A single leucine stands out at this site: a greasy side chain in a loop, surrounded by lysines, arginines, aspartates and glutamates. A binder here has to cover that one nonpolar spot while answering charges of both signs.

The target is a PRC-barrel domain-containing protein from an unclassified Spirochaetota. Every structure and every effect on binding described here is calculated; none has been measured.

Target sequence: MADFTFNGKILKNRTGQKMGEIDRTFIRAWNSSKLGEIDRKSIRNAQSKKVAEFDGKVVKDDLGNKLAAIQDIQKLIEGPTGMPLVAMWYFFVRK

Starting binder, 87 residues: QSRAERIAELFDRDMDAAQARFLRDVKASGLSLARQREVKYVFDMLELPAYREFKRKLADPSFTEADFERFFAEQQQKFDAVLPKAQ

Co-folded model of the target and the binder:
Amino acid sequence: MADFTFNGKILKNRTGQKMGEIDRTFIRAWNSSKLGEIDRKSIRNAQSKKVAEFDGKVVKDDLGNKLAAIQDIQKLIEGPTGMPLVAMWYFFVRK
Amino acid sequence: QSRAERIAELFDRDMDAAQARFLRDVKASGLSLARQREVKYVFDMLELPAYREFKRKLADPSFTEADFERFFAEQQQKFDAVLPKAQ
């Protein structure tokens, strides 16, 4: 059983608590605070700074350094793959 | 494949190439890491409105591949200005 579940909109932890959600392109915490946004292949923070990018296989930081492979993220979060999943990992799961 | 889908693929191809080229040039520039991040930030802040304006133009059914080529050439000029080559 993965530590998190993502239904395409809401990320929950193992005990079913809402960690956050995607609202159209916006990434919001459980309290609705905007943490960031997805835009094409980019993950941007609340100030629109690109903090990561995902090419379908690898997540990289702003200078192209590898942060994670999608398969490692998929071990932590059960749910539909893609930019929303990567954003959930970036803001709520990665250490 | 629709017109909109075909042109969107061209944007992805050209934007990805522009970003890859920019990142390669920044890393070859001799700039400090801090400076590399500063100039990459400027590029990334140009990318966002370029994509949003592209989406707006693509929504117009009269927007053609020739229109896209002119649009992207204008964006490429802005990207090139962020880290100009030595004169």

The leucine is target Leu63, flanked by Asp61, Asp62, Gly64 and Asn65. Nearby lie a basic stretch (Arg40, Lys41, Arg44, Lys49, Lys50) and the acidic Glu37, Asp39 and Glu53. The binder meets them with its first two helices. In helix 1, Phe11 and Met15 pack on Arg40, Asp12 and Asp16 form salt bridges with the basic stretch, and Leu23 covers Leu63. In helix 2, Arg37 pairs with Asp62, Asp44 and Glu47 with Lys50, and Arg52 with Glu37. Helix 3 stays clear of the target.

### Variant 1: L23N + D44F + L48F + R52A

In the starting design, Leu23 packs on target Leu63, and Leu48 on Asp39 and Arg44. Asp44 forms a salt bridge with Lys50, and Arg52 one with Glu37. With all four replaced, predicted affinity is far lower, and the starting design stays the best so far. The model finds no reliable placement for the variant. A likely reason is the loss of two charge pairs together with a polar residue facing Leu63, though the four effects cannot be separated.

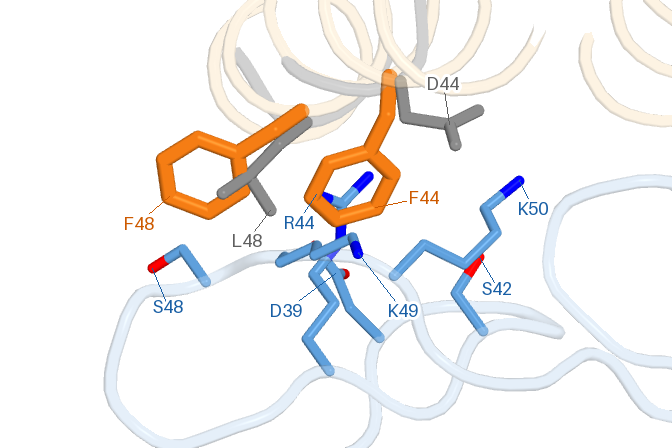
D44F and L48F near target Arg44 and Lys50, laid onto the earlier pose: old side chains gray, new ones orange, target residues blue. Dashes in these pictures mark polar contacts in a single prediction; the text counts only contacts that most of the models share.

### Variant 2: K27Y + R37M

Lys27, in helix 1, hydrogen-bonds through its side chain to the backbone of Leu63. Arg37, in helix 2, pairs with Asp62 and packs on Leu63. The variant comes out far behind in the prediction and is dropped, again without a dependable pose. Both replacements remove a positive charge beside the acidic loop, which probably hurts, since methionine cannot form a salt bridge with Asp62.

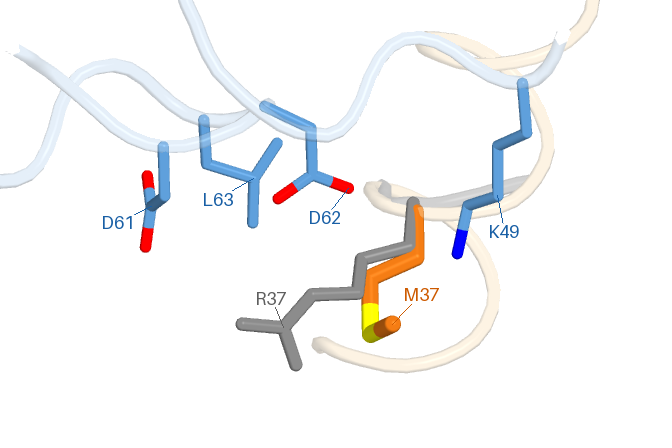
R37M beside target Asp62 and Leu63, laid onto the earlier pose.

### Variant 3: M15I + M45Q

Met15 packs on Arg40 from helix 1, and Met45 packs on Ser48 from helix 2. Predicted affinity is higher, and this variant becomes the best design so far. Ile15 now only grazes Arg40, while Gln45 hydrogen-bonds to Arg44. The polar side chain at 45 probably suits its charged neighbor better than methionine did, but the pair was not split.

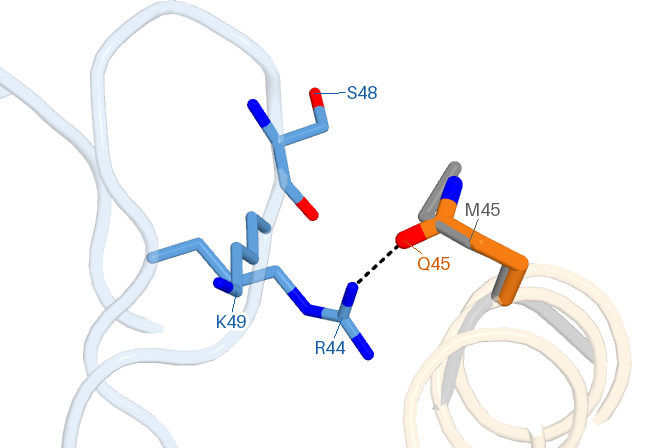
M45Q near target Arg44 and Ser48.

### Variant 4: L23Y + L48Y

Leu23 still covers Leu63, and Leu48 packs on Arg44. Replacing both with tyrosine puts the variant far behind in the prediction, and the best design so far is unchanged. No trustworthy pose emerges. Tyrosine is much bulkier than leucine, so crowding at one or both positions is a plausible cause.

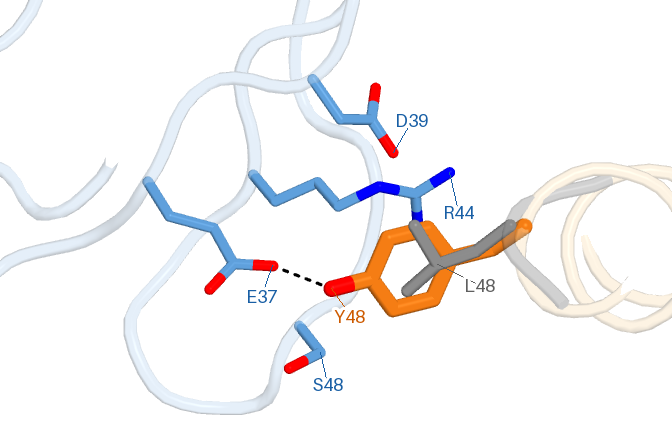
L48Y near target Asp39 and Arg44.

### Variant 5: L23I + K85R

Leu23 is replaced again, this time by a side chain of similar size and greasiness. Lys85, in helix 3, has no steady contact with the target. The variant comes out ahead in the prediction and is carried forward. Ile23 still packs on Leu63, and Lys27 now packs there too and hydrogen-bonds to Asn65; the hydrogen bonds from Asp44 and Gln45 to Arg44 disappear. Isoleucine probably works because it keeps a nonpolar surface against Leu63. Arg85 still touches nothing on the target, so any part it plays is unclear.

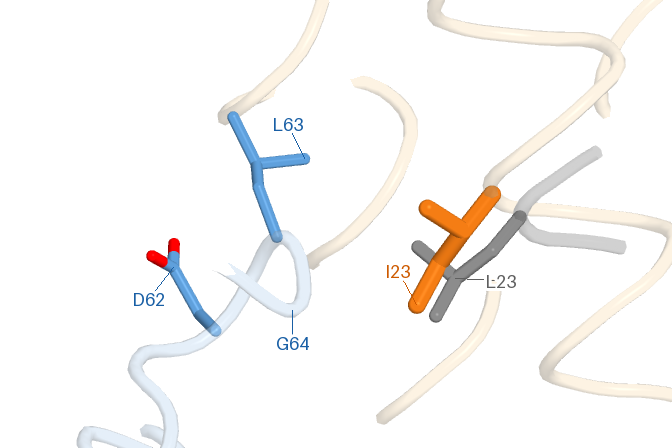
L23I against target Leu63.

### Variant 6: F11L + Q36N

Phe11 makes only slight contact with Arg40 in the current design, and Gln36, in helix 2, packs on Leu63. Predicted affinity is far lower, and the variant is set aside with no settled pose. Leucine lacks the aromatic ring, and asparagine is shorter than glutamine, so reduced coverage at either position may contribute.

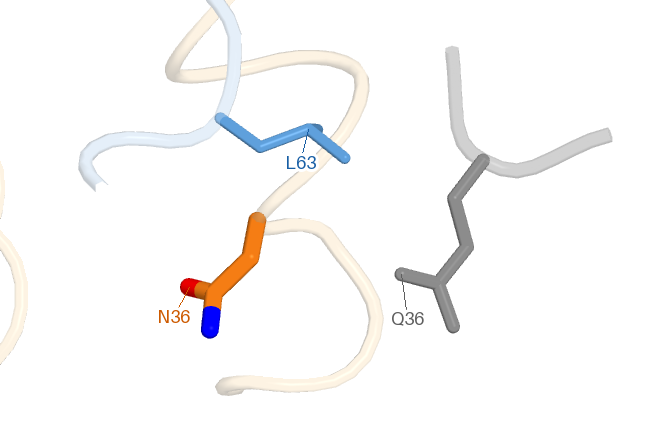
Q36N beside target Leu63, laid onto the earlier pose.

### Variant 7: Q19N + Q77R

Gln19, in helix 1, hydrogen-bonds to both Lys50 and Glu53. Gln77, in helix 3, is away from the interface. Predicted affinity is practically unchanged, so the best design so far stays in place. Asn19 keeps the bond to Glu53 but not the one to Lys50, and the salt bridge between Glu47 and Arg40 is also lost. Asparagine carries the same polar group on a shorter chain, which may be why the change costs so little.

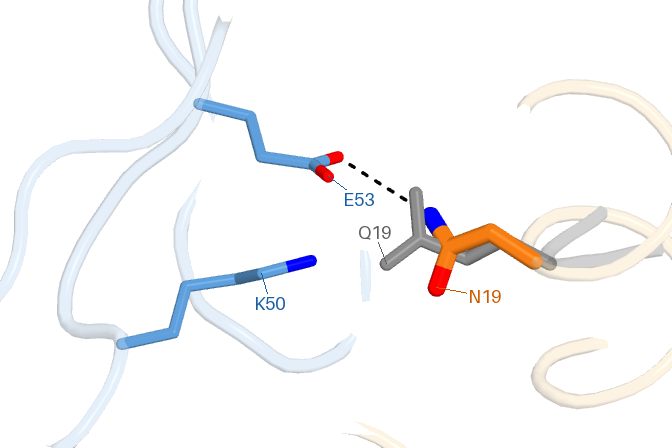
Q19N near target Lys50 and Glu53.

### Variant 8: Q36E + R37M + K40Q + Q45K

All four positions lie in helix 2. Gln36 packs on Leu63, Arg37 pairs with Asp61 and Asp62, Lys40 hydrogen-bonds to the backbone of Asp62, and Gln45 sits lightly against Arg44 and Ser48. The variant falls far behind in the prediction and is not kept; its pose is unresolved. The likely trouble is charge: two positive side chains vanish near the aspartates, while a new lysine arrives near Arg44.

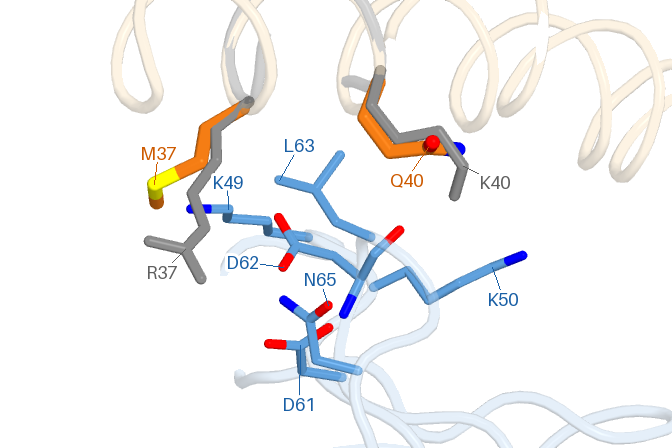
R37M and K40Q near target Asp61, Asp62 and Leu63, laid onto the earlier pose.

### Variant 9: S32D + E74P

Ser32 lies in the loop between helices 1 and 2, and Glu74 in helix 3. Neither has a steady contact with the target. Even so, predicted affinity is far lower, and the variant is discarded without a credible pose. Lost contacts cannot explain this. Proline tends to disrupt helices, so damage to the binder's own fold is one possibility.

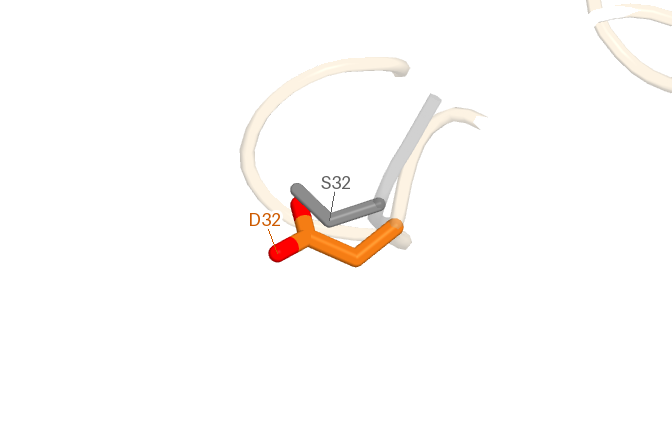
S32D in the binder's loop, laid onto the earlier pose, with no target residue close by.

### Variant 10: F11Y + I15M + Q19N + Q77R

This variant repeats Q19N and Q77R, returns position 15 to methionine, and puts tyrosine at 11. Phe11 and Ile15 each touch Arg40 only lightly, and Gln19 hydrogen-bonds to Lys50 and Glu53. The variant comes out ahead in the prediction and becomes the best design so far. Tyr11 and Met15 both pack on Arg40, Asn19 holds Glu53, and Asp16 now packs on Lys41. Because Q19N and Q77R made little difference by themselves, the gain probably comes from fuller packing on Arg40 by Tyr11, Met15 or both.

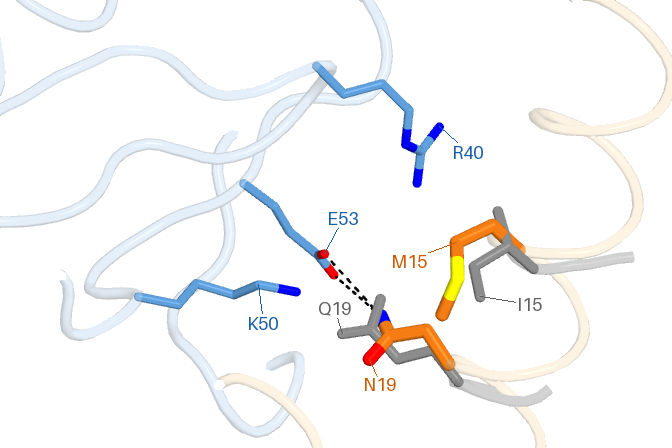
Q19N and I15M near target Arg40, Lys50 and Glu53.

### Variant 11: I23N + L33V + Q45T + E47S

Ile23 packs on Leu63, which Leu33 just brushes. Gln45 hydrogen-bonds to Arg44, and Glu47 forms salt bridges with Arg40 and Lys50. Predicted affinity drops by a large margin, and the previous best remains. No pose can be relied on. The variant loses both a nonpolar partner for Leu63 and a negative charge facing two basic residues, either of which could be costly.

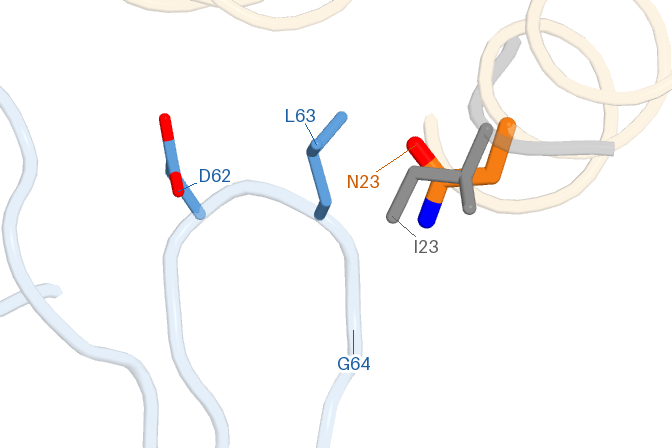
I23N near target Leu63, laid onto the earlier pose.

### Variant 12: K27G + L33F + L48F + R52F

Lys27 packs on Leu63 and hydrogen-bonds to its backbone and to Asn65. Leu33 lightly touches Leu63, Leu48 packs on Asp39 and Arg44, and Arg52 pairs with Glu37. The variant comes out far behind in the prediction and goes no further, its placement uncertain. Glycine has no side chain to replace lysine's contacts, and phenylalanine cannot pair with Glu37; these losses probably matter, alongside the added bulk.

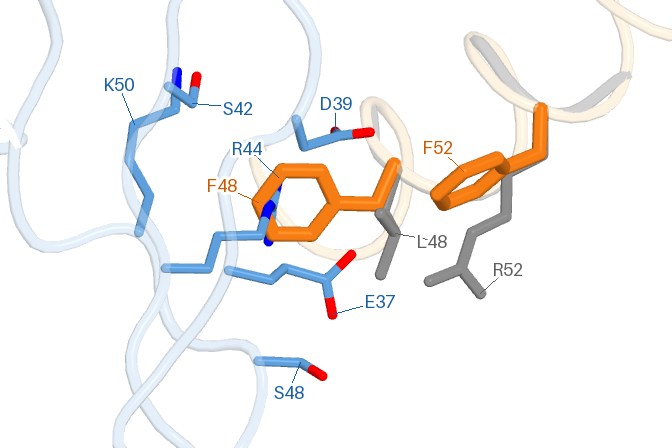
L48F and R52F near target Glu37, Asp39 and Arg44, laid onto the earlier pose.

### Variant 13: Y11F + K27R

Tyr11 packs on Arg40, and Lys27 holds Leu63 and Asn65. Predicted affinity is lower, though not drastically, and the best design so far stands. Phe11 still packs on Arg40. Arg27 keeps both hydrogen bonds but no longer packs on Leu63, which may account for some of the loss; the missing tyrosine hydroxyl could account for the rest.

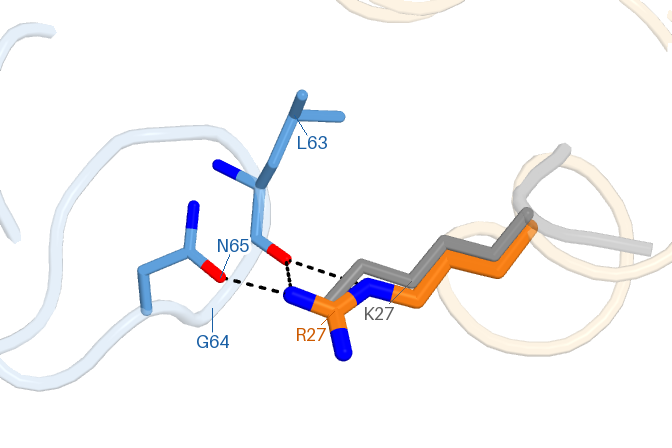
K27R near target Leu63 and Asn65.

### Variant 14: N19Q + Y51L

Asn19 hydrogen-bonds to Glu53, and Tyr51, in helix 2, packs on Arg40. The variant comes out behind in the prediction, by a clear but moderate step, and is not adopted. Gln19 regains its bond to Lys50, and Leu51 still packs on Arg40, but Asp16 no longer packs on Lys41. Since position 19 made little difference earlier, the loss of the aromatic ring at 51 is the likelier cause.

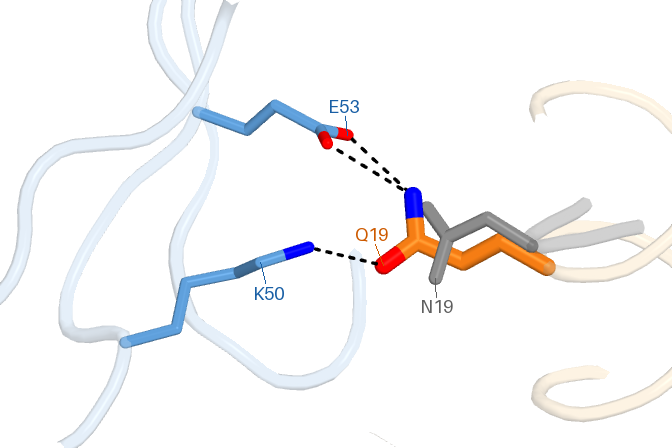
N19Q near target Lys50 and Glu53.

### Variant 15: D16N + Q36K + Q45K + Y51F

Asp16 forms salt bridges with Arg40 and Lys41. Gln36 skims Leu63, Gln45 hydrogen-bonds to Arg44, and Tyr51 packs on Arg40. Predicted affinity is far lower, the variant is rejected, and its pose cannot be trusted. One negative charge is gone and two positive ones are added close to a basic surface, so repulsion is a reasonable suspect.

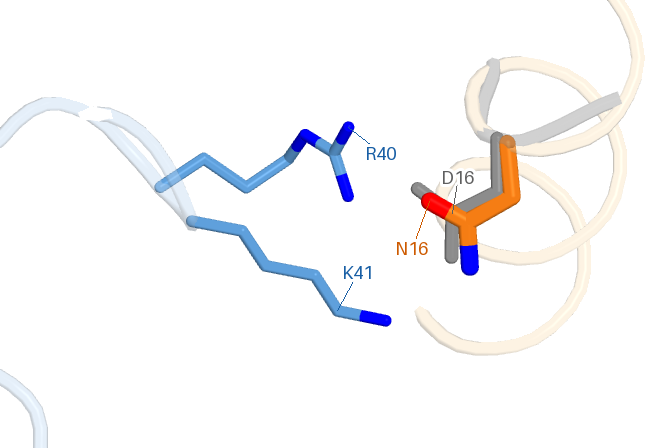
D16N near target Arg40 and Lys41, laid onto the earlier pose.

### Variant 16: D16H + D44E

Asp16 again pairs with Arg40 and Lys41. Asp44 forms a salt bridge with Lys50, and its backbone hydrogen-bonds to Arg44. The variant lands far behind in the prediction, with no firm pose, and the best design so far is retained. Histidine lacks aspartate's negative charge, a probable handicap beside two basic residues. Glutamate keeps the charge at 44 but is longer, and its share of the loss is unknown.

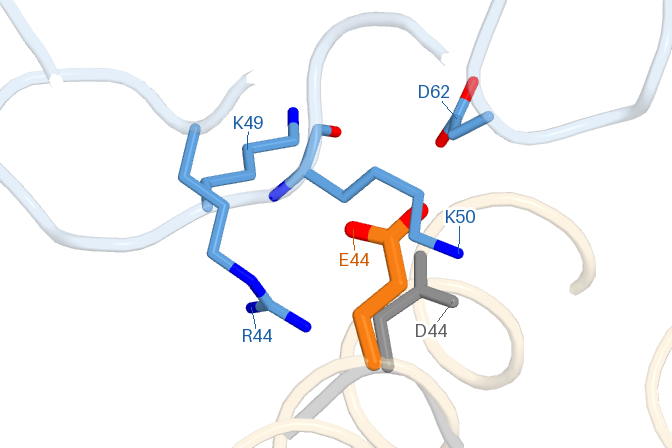
D44E near target Arg44 and Lys50, laid onto the earlier pose.

### Variant 17: D12L + K40Y + D44Q + Q45E

Asp12 pairs with Arg40, and Asp44 with Lys50. Lys40 hydrogen-bonds to the backbone of Asp62 and packs on Leu63, while Gln45 hydrogen-bonds to Arg44. Predicted affinity is much lower, and the variant is abandoned, lacking a convincing pose. Two negative charges that answer basic target residues are lost, and the new glutamate at 45 evidently does not make up for them.

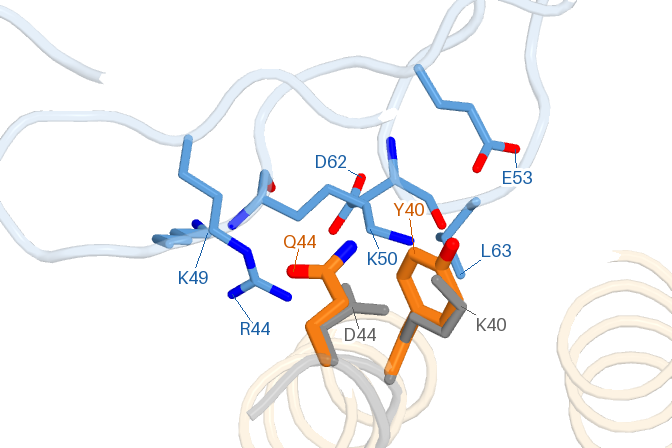
D44Q and K40Y near target Lys50, Asp62 and Leu63, laid onto the earlier pose.

### Variant 18: K27Q + R37H

Lys27 holds Leu63 and Asn65, and Arg37 pairs with Asp62 while packing on Leu63. The variant comes out far behind in the prediction, and the best design so far is kept. Gln27 has no steady contact with the target, His37 only brushes Leu63, and Asp16 no longer packs on Lys41. Losing the salt bridge to Asp62 and lysine's grip on the loop probably explains much of the drop.

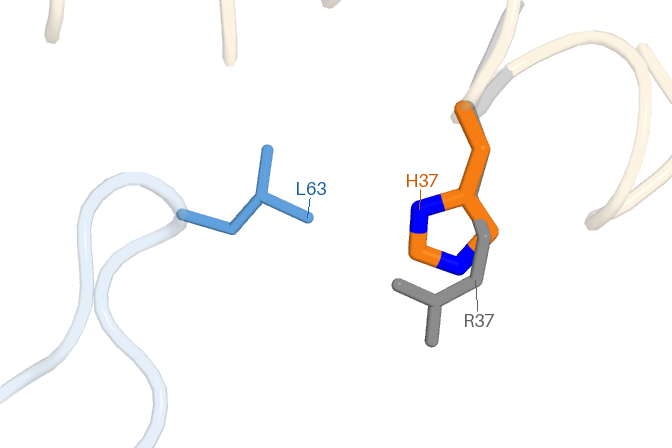
R37H near target Leu63, with the old binder laid onto the new pose.

### Variant 19: D16E + L33F

Asp16 pairs with Arg40 and Lys41, and Leu33 lightly touches Leu63. Predicted affinity is far lower, the variant is not carried forward, and no clear pose results. Glutamate keeps the negative charge, so lost charge is not the answer here. Both new side chains are larger, and poor fit is a tentative explanation.

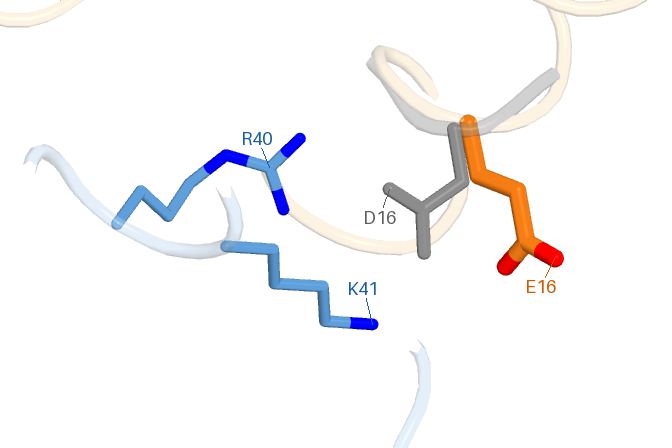
D16E near target Arg40 and Lys41, laid onto the earlier pose.

### The final design

The best design overall is the one from variant 10, with predicted affinity far higher than that of the start. It differs by F11Y + Q19N + L23I + M45Q + Q77R + K85R; position 15 is methionine again.

Final sequence: QSRAERIAELYDRDMDAANARFIRDVKASGLSLARQREVKYVFDQLELPAYREFKRKLADPSFTEADFERFFAEQQRKFDAVLPRAQ

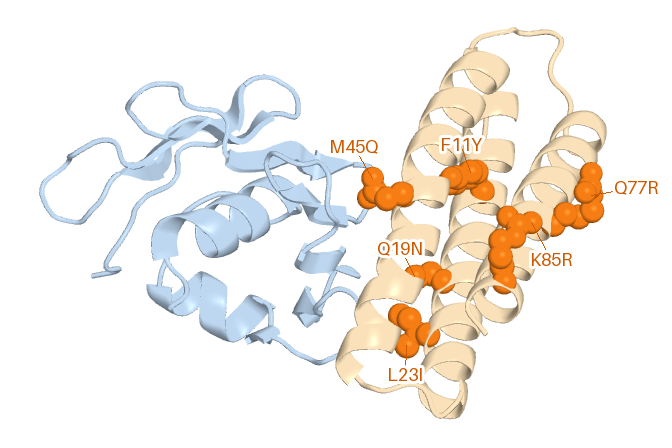
The whole final complex, target pale blue and binder pale orange, with side chains that differ from the start as orange spheres.

### What this target wants from a binder

The predictions favor a compact nonpolar side chain at position 23 over Leu63. Leucine and isoleucine both serve there, while asparagine and tyrosine appear only in variants that fall far behind. Around that contact, the acidic loop favors lysine at 27 and 40 and arginine at 37. Even arginine at 27 accompanies a loss, so positive charge alone may not be enough.

The basic stretch favors negative charge: aspartate at 12, 16 and 44, and glutamate at 47. Glutamate at 16 or 44 appears only in failing pairs, which hints that length matters as well, though neither was tested alone. Arg40 also favors broad packing, with tyrosine at 11 and 51 and methionine at 15. At 52, arginine answers Glu37.

Position 48 favors leucine over the larger aromatics, and position 45 an uncharged glutamine beside Arg44. Position 19 is forgiving, accepting glutamine or asparagine.

The predictions advise against stripping charges that already have partners, adding lysines near Arg44, and crowding positions 23 and 48. They also suggest caution away from the interface, where a proline in helix 3 accompanies a large loss. Most replacements were made in groups, so these preferences are best read as leanings for each position, not settled rules.